An arginine juts from a helix of our target, the ribosomal subunit interface protein from Bacteroidota. It offers a binder two kinds of chemistry: a charged tip for polar partners and a hydrocarbon stem for greasy ones.

The target: MKVHVHPVDFTIDQKLVDFIQKKLDKLDLFYDKIIEADVHLKLENTSAKENKIVEIKVHVPGESLVVKKQFKSFEEGVDASVVPLERMLLKYKEKR

The starting design, a 64-residue minibinder: NEEMTEEEQQRFFRYEGLRALARLLAKYGERAREAAIRFYRRIMGAKSVDELREALYEILRLLQ

A model of the two together, with the target as the first chain:
Amino acid sequence: MKVHVHPVDFTIDQKLVDFIQKKLDKLDLFYDKIIEADVHLKLENTSAKENKIVEIKVHVPGESLVVKKQFKSFEEGVDASVVPLERMLLKYKEKR
Amino acid sequence: NEEMTEEEQQRFFRYEGLRALARLLAKYGERAREAAIRFYRRIMGAKSVDELREALYEILRLLQ
Repeated sequence: MKVHVHPVDFTIDQKLVDFIQKKLDKLDLFYDKIIEADVHLKLENTSAKENKIVEIKVHVPGESLVVKKQFKSFEEGVDASVVPLERMLLKYKEKR
Repeated sequence: NEEMTEEEQQRFFRYEGLRALARLLAKYGERAREAAIRFYRRIMGAKSVDELREALYEILRLLQ
């Protein structure tokens, strides 16, 4: 699927973009009519170690499936989002 | 509230794996019988969510 990565007020390298694309591409196995995904990457303004926010919106016909995670790294946040998104896609498919 | 325990996730993905297996048998019939027995044993014997997800991925690839 098309994956649009949006770092909010900072820049990221291509390796992270490629990592995200690769992880989300597997979701196509669960539903073949995914429109696209939007990934927002944010840095929380805090002194806490877990200040990396990942928000993933998977757009399907009629709705968007949204997961938001906060970890020490964006990679961990993306990894933690995959299983919830798989469950959401399987549930979405059952309603159709 | 949206956090699922390891056991709840295993039940969810075991159910989804068995559903996908039923689709495989419906699509391929007798040709899939030996593979379906192996997938069934693998699904029912799995001890982690990741093992169940791997089995599900493999079945879904065959259904494409």

Every structure and outcome here is a model's prediction, not a measurement.

That arginine is the target's Arg87, and the binder surrounds it with Met4 from its opening loop and Gln9, Phe12 and Phe13 from helix 1. The binder's helix 3 covers the target's Leu29 and Phe30 and reaches its Glu86. Each mutant makes one or two swaps in the current lead, the best binder so far.

## Mutant 1: Gln9 and Arg53

For binding to the target, Gln9→Asp with Arg53→Pro is predicted to be severely detrimental. In the lead, Gln9 hydrogen-bonds to the target's Arg87, while Arg53 rests against the target's Val83 and forms a salt bridge with its Glu86. The mutant cannot be placed reliably on the target. Proline has no charge and tends to disrupt helices, making it the natural suspect, though the swaps are not tested separately here.

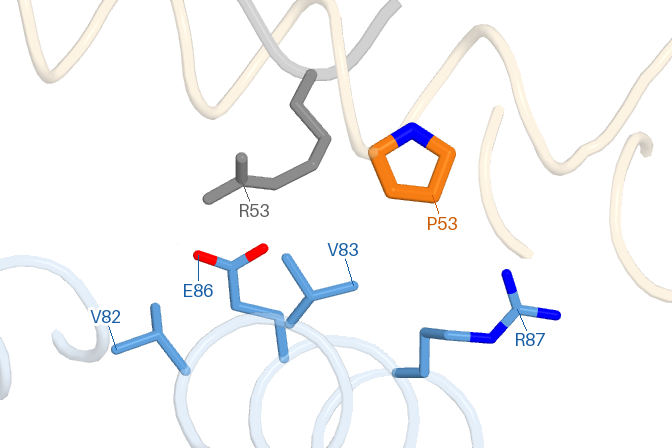
Arg53→Pro, with the old side chain in gray, the new one in orange, and the target's Val82, Val83, Glu86 and Arg87 in blue. These views use one predicted model apiece and draw its polar contacts as dashes; the text follows the consensus of the predictions, so the two can differ.

## Mutant 2: Leu56 and Tyr57

Next is Leu56→Pro with Tyr57→Val. Predicted verdict: a large loss. Both original residues lie against the target's Phe30, and Tyr57 also hydrogen-bonds to the target's Glu86. Again, no trustworthy bound arrangement emerges. Proline may distort helix 3, and valine lacks tyrosine's reach and hydroxyl, so either could be responsible.

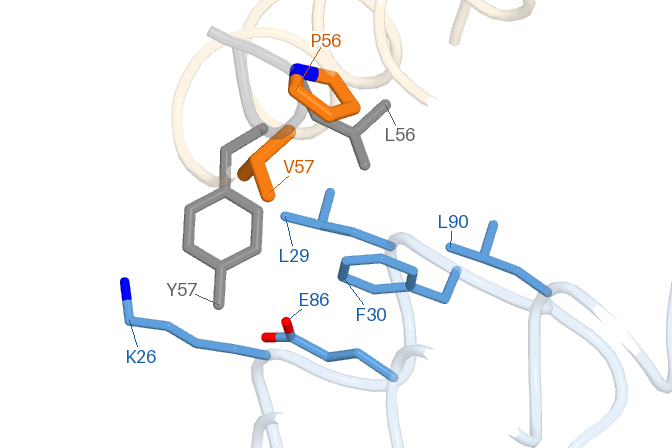
Leu56→Pro and Tyr57→Val, laid onto the earlier design's pose beside the target's Lys26, Leu29, Phe30, Glu86 and Leu90.

## Mutant 3: Phe12 and Tyr57

Under Phe12→Leu and Tyr57→Gly, the interface is expected to become weaker. Phe12 spans the target's Arg87, Leu90 and Lys91, but leucine reaches only Arg87. Gly57 gives up the hydrogen bond to the target's Glu86 and merely grazes its Leu29 and Phe30.

The binder also shifts: its Met4 and Phe13 leave the target's Arg87, Phe13 meets the target's Phe30, and the binder's Asp50 pairs with the target's Lys26. The new contacts apparently cannot make up for the missing rings.

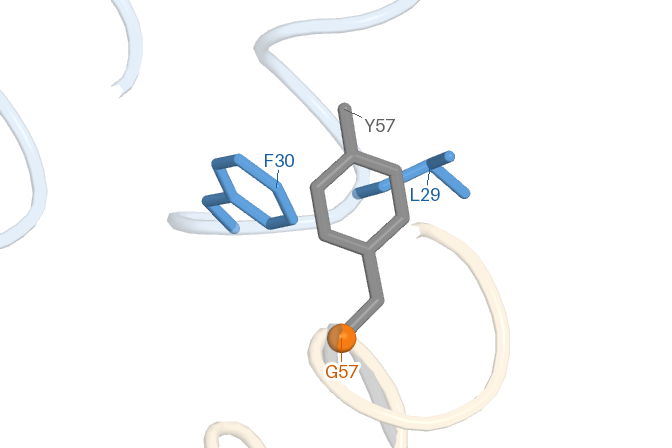
Tyr57→Gly near the target's Leu29 and Phe30, with the old binder laid onto the new pose.

## Mutant 4: Glu3

The model suggests that Glu3→Asp leaves affinity about where it was. Neither acid makes steady contact with the target from this loop position, so shortening the side chain has little to disturb. The starting design remains the lead.

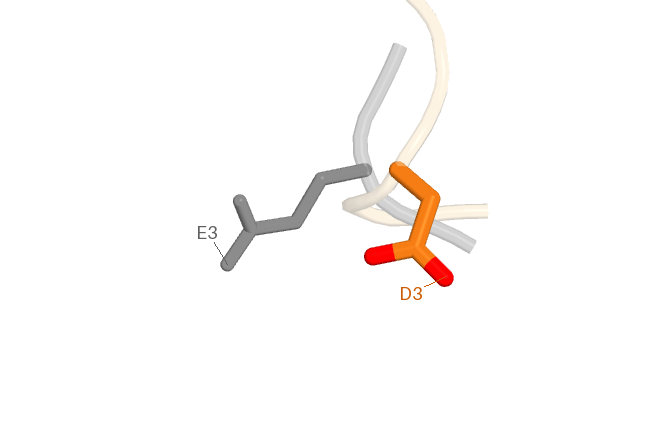
Glu3→Asp, with no target residue close enough to draw.

## Mutant 5: Arg19

Here is the call for Arg19→Pro: predicted binding is down. Arg19, in helix 1, forms a salt bridge with the target's Glu94, while proline finds no lasting partner. The cost could come from the lost charge pair, strain in the helix, or both.

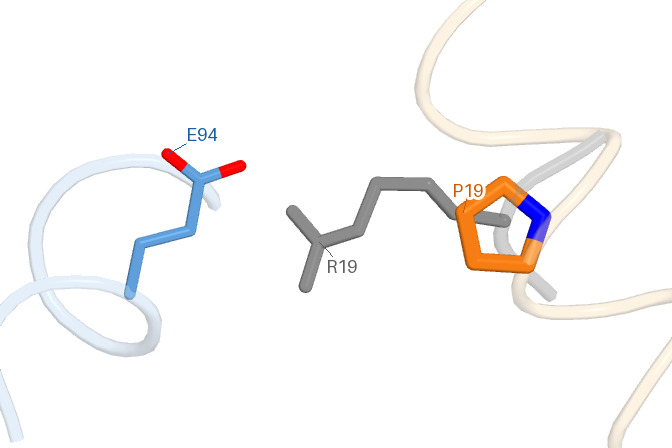
Arg19→Pro beside the target's Glu94.

## Mutant 6: Gln9 and Leu56

With Gln9→Asn and Leu56→Met, computed affinity for the target increases sharply. In helix 1, the shorter Asn9 keeps the hydrogen bond to the target's Arg87. In helix 3, Met56 retains leucine's contact with the target's Phe30 and also reaches its Leu90, plausibly because methionine is longer and more flexible.

The binder's loop engages too: Glu2 makes a backbone hydrogen bond to the target's Arg87, and Glu3 forms a salt bridge with the target's Lys69. Neither swap can claim the credit alone, and both are carried forward in the new lead.

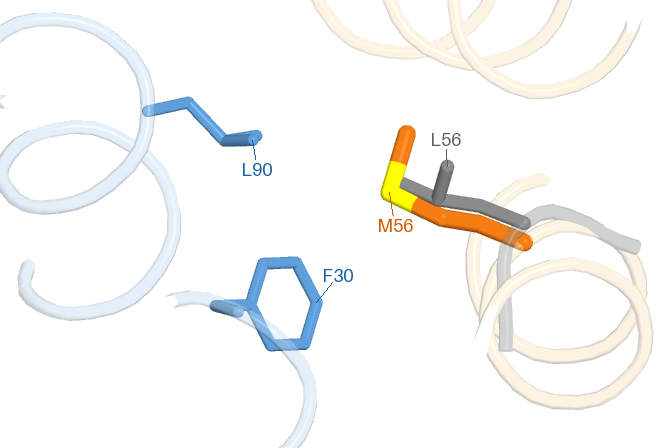
Leu56→Met with the target's Phe30 and Leu90.

## Mutant 7: Met4

For binding, Met4→Phe is predicted to be beneficial. This loop position leans on the target's Arg87 before and after, and a flat aromatic ring probably fits against arginine better than a flexible chain does. The gain comes even though the binder's Glu2 loses its backbone hydrogen bond to that arginine. Phe4 joins Asn9 and Met56 in the current lead.

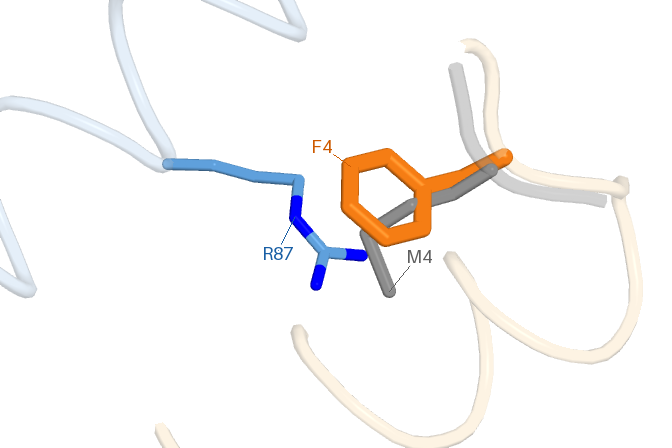
Met4→Phe beside the target's Arg87.

## Mutant 8: Glu3

Now Glu3→Asp is tried on the updated lead. Predicted verdict: neutral. This time Glu3 has a salt bridge with the target's Lys69, and aspartate preserves it, suggesting that either length of acid will do. The binder's Glu2 picks up a contact with the target's Pro84 to no clear benefit, and the lead keeps Glu3.

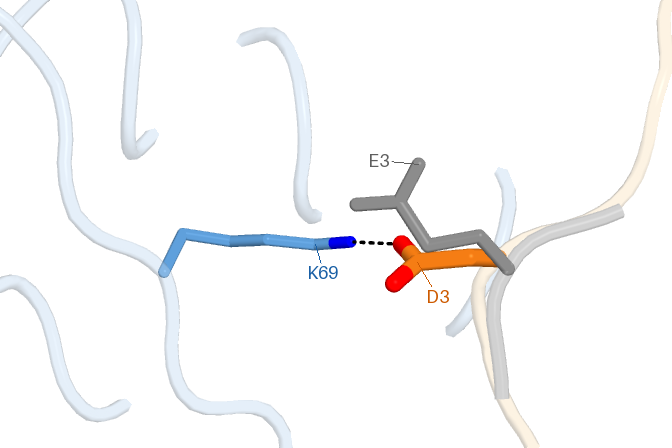
Glu3→Asp beside the target's Lys69.

## Mutant 9: Leu62

Under Leu62→Met, the modelled interface becomes neither appreciably stronger nor weaker. Although position 62 lies in helix 3, neither side chain steadily touches the target, which probably explains why trading one hydrophobic residue for another matters so little.

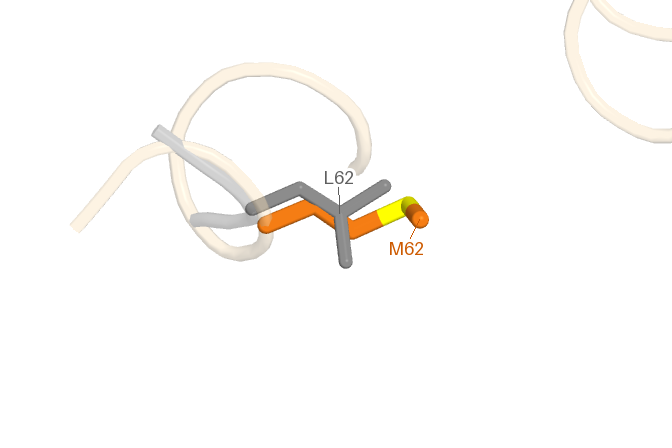
Leu62→Met, with no target residue near enough to show.

## Mutant 10: Glu3 and Gln64

The model suggests that Glu3→Asp with Gln64→Tyr leaves affinity lower than before. Asp3 keeps the salt bridge to the target's Lys69. At the binder's tail, Gln64 only brushes the target's Asp28 and Leu29, whereas tyrosine settles against that leucine. The binder's Met56 also touches the target's Leu90, a contact that comes and goes between designs.

Since Glu3→Asp alone is neutral, the tyrosine is the likelier cause, but the contacts do not explain why.

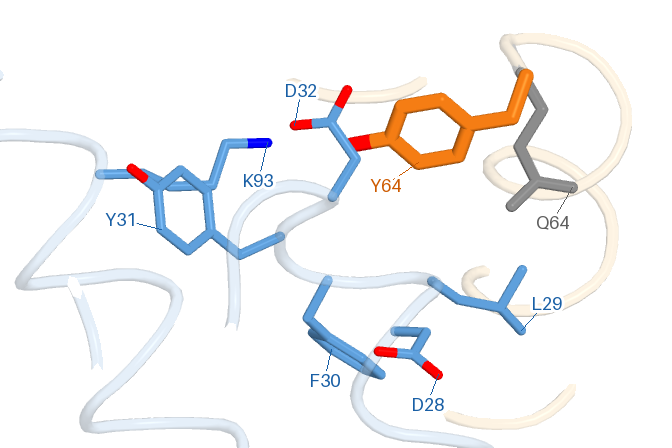
Gln64→Tyr near target residues including Asp28, Leu29, Phe30 and Lys93.

## Mutant 11: Glu3 and Glu30

Here is the call for Glu3→Asp with Glu30→Gly: predicted binding is essentially flat. Asp3 again pairs with the target's Lys69, and the binder's position 30, in helix 2, has no regular target partner either way. Added packing between the binder's Arg19 and the target's Glu94 brings no evident advantage.

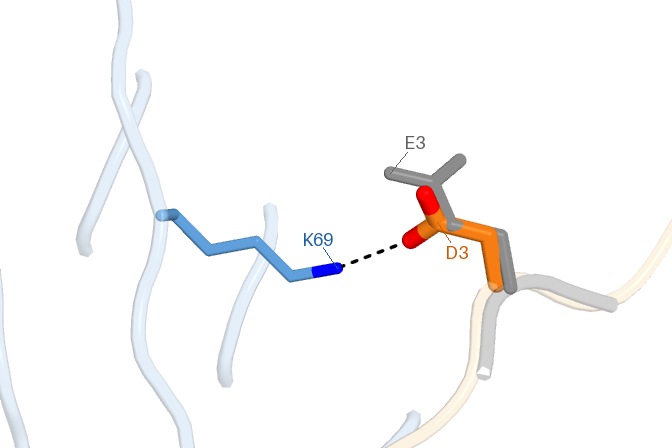
Glu3→Asp with the target's Lys69.

## Mutant 12: Phe12

The Phe12→Leu mutant's predicted affinity decreases steeply. From helix 1, the phenylalanine ring covers the target's Arg87, Leu90 and Lys91, while leucine keeps only Arg87. The binder regains the Glu2 backbone bond to that arginine and the Met56 contact with the target's Leu90, yet these do not compensate.

This swap stands alone, so the loss traces to position 12. Being hydrophobic seems insufficient here: it probably takes a broad ring to cover the target's leucine and the neighboring arginine and lysine stems.

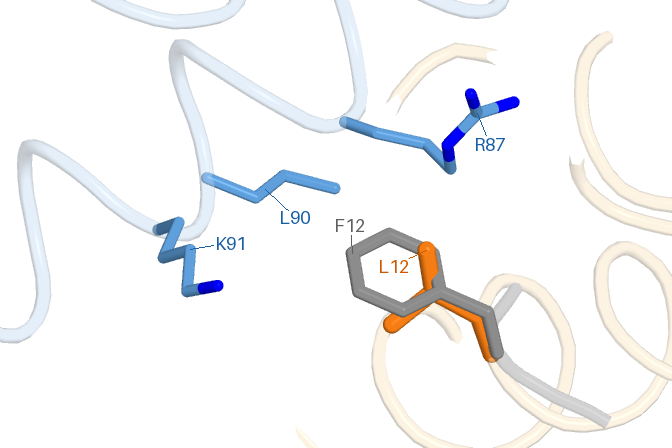
Phe12→Leu with the target's Arg87, Leu90 and Lys91.

## Mutant 13: Tyr57 and Arg61

For binding, Tyr57→Arg with Arg61→Lys is computed to be detrimental. In the current lead, Tyr57 touches the target's Lys26, Leu29, Phe30 and Glu86, hydrogen-bonding to the last. Arginine keeps only Leu29 and Phe30, forming no salt bridge with Glu86 despite its opposite charge. Lys61 preserves Arg61's contact with the target's Leu29, and the binder's Arg19 gains packing against the target's Glu94. The lost contacts point toward position 57, though this pair cannot prove it.

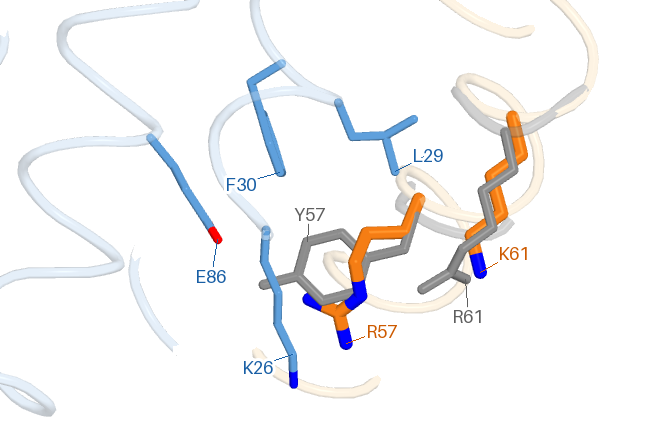
Tyr57→Arg and Arg61→Lys with the target's Lys26, Leu29, Phe30 and Glu86.

## Mutant 14: Asn9 and Phe39

Next is Asn9→Asp with Phe39→Leu. Predicted verdict: neutral. Asp9 turns the hydrogen bond with the target's Arg87 into a salt bridge, and the binder's Glu2 recovers its backbone bond there. Position 39, in helix 2, stays off the interface. An exposed charge pair need not beat a hydrogen bond, perhaps because water competes for both charges. Aspartate's acceptability here also adds to the suspicion of proline in mutant 1.

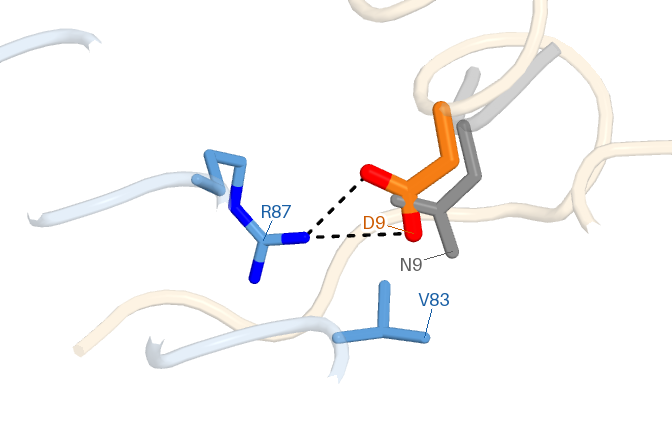
Asn9→Asp with the target's Val83 and Arg87.

## Mutant 15: Tyr28

Under Tyr28→Phe, the interface is expected to stay about as strong. The swap removes a hydroxyl from a helix 1 residue that has no stable contact with the target in either form. The binder's Met56 again reaches the target's Leu90, without noticeable effect.

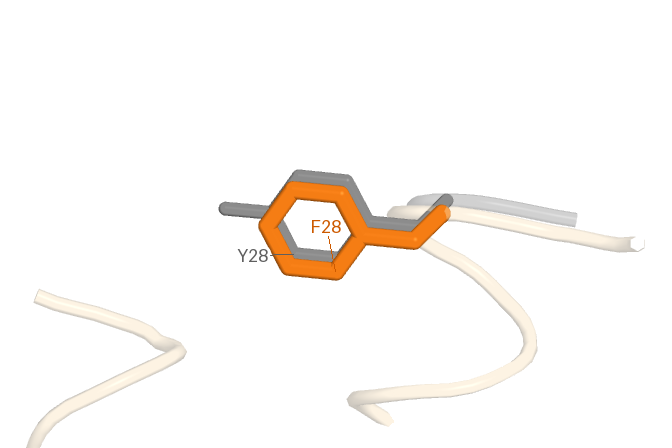
Tyr28→Phe, with no target residue within drawing range.

## Mutant 16: Glu8 and Arg19

The model suggests that Glu8→Tyr with Arg19→Thr, both in helix 1, leaves affinity lower than before. Glu8 only skims the target's Arg87, and tyrosine does little more, grazing the target's Lys91 as well. Thr19 loses the salt bridge to the target's Glu94. Both replacements of Arg19, proline and now threonine, accompany a loss, suggesting that the bridge matters, although Tyr8 may contribute.

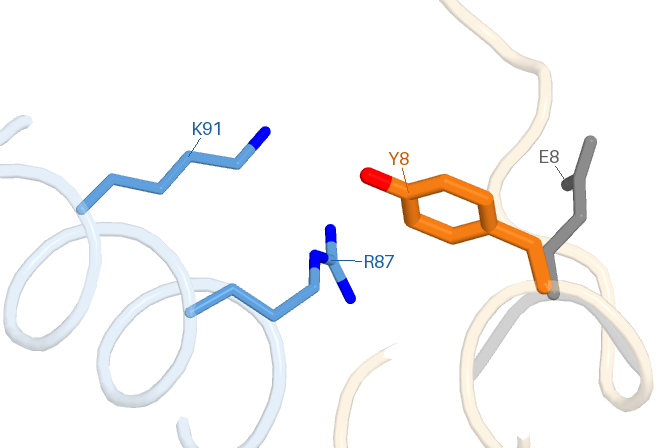
Glu8→Tyr near the target's Arg87 and Lys91.

## Mutant 17: Phe4 and Glu16

Here is the call for Phe4→Tyr with Glu16→Asp: predicted binding is down by a wide margin. Tyr4 stays against the target's Arg87 and adds a hydrogen bond to its Lys91. In helix 1, Asp16 still touches the target's Leu90 and no longer sits close to the target's like-charged Glu94. These changes look favorable on paper, so the contacts do not explain the drop, and neither swap can be singled out.

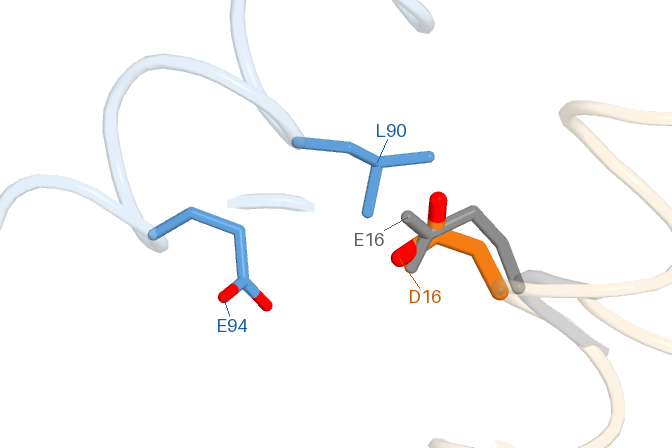
Glu16→Asp with the target's Leu90 and Glu94.

## What this target wants

The best design is mutant 7, which carries Met4→Phe, Gln9→Asn and Leu56→Met and is predicted to bind far better than the start.

Its sequence: NEEFTEEENQRFFRYEGLRALARLLAKYGERAREAAIRFYRRIMGAKSVDELREAMYEILRLLQ

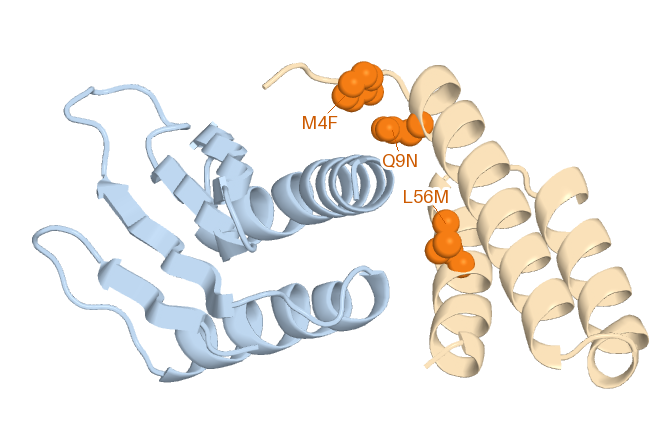
The final complex, with the target in pale blue, the binder in pale orange, and side chains that differ from the start as orange spheres.

The predictions favor a binder that surrounds the target's Arg87 with aromatic rings and a short polar partner. Single swaps support Phe4 over methionine and, strongly, Phe12 over leucine. The binder's Phe13 joins them but is untested, and asparagine or aspartate serves at position 9.

Over the target's Leu29 and Phe30, the favored design lays a hydrophobic helix face of Met56, Tyr57 and Leu60, with Tyr57 and Arg53 also holding the target's Glu86. Met56's benefit is seen only together with Asn9. At the edges, the predictions favor Arg19 opposite the target's Glu94 and accept either acid at position 3 opposite its Lys69.

They disfavor proline in the contacting helices and the loss of the rings at positions 12 and 57. Tyr64 and the pairing of Tyr4 with Asp16 also warrant caution despite their added contacts, while the swaps tried away from the interface offer no predicted gain.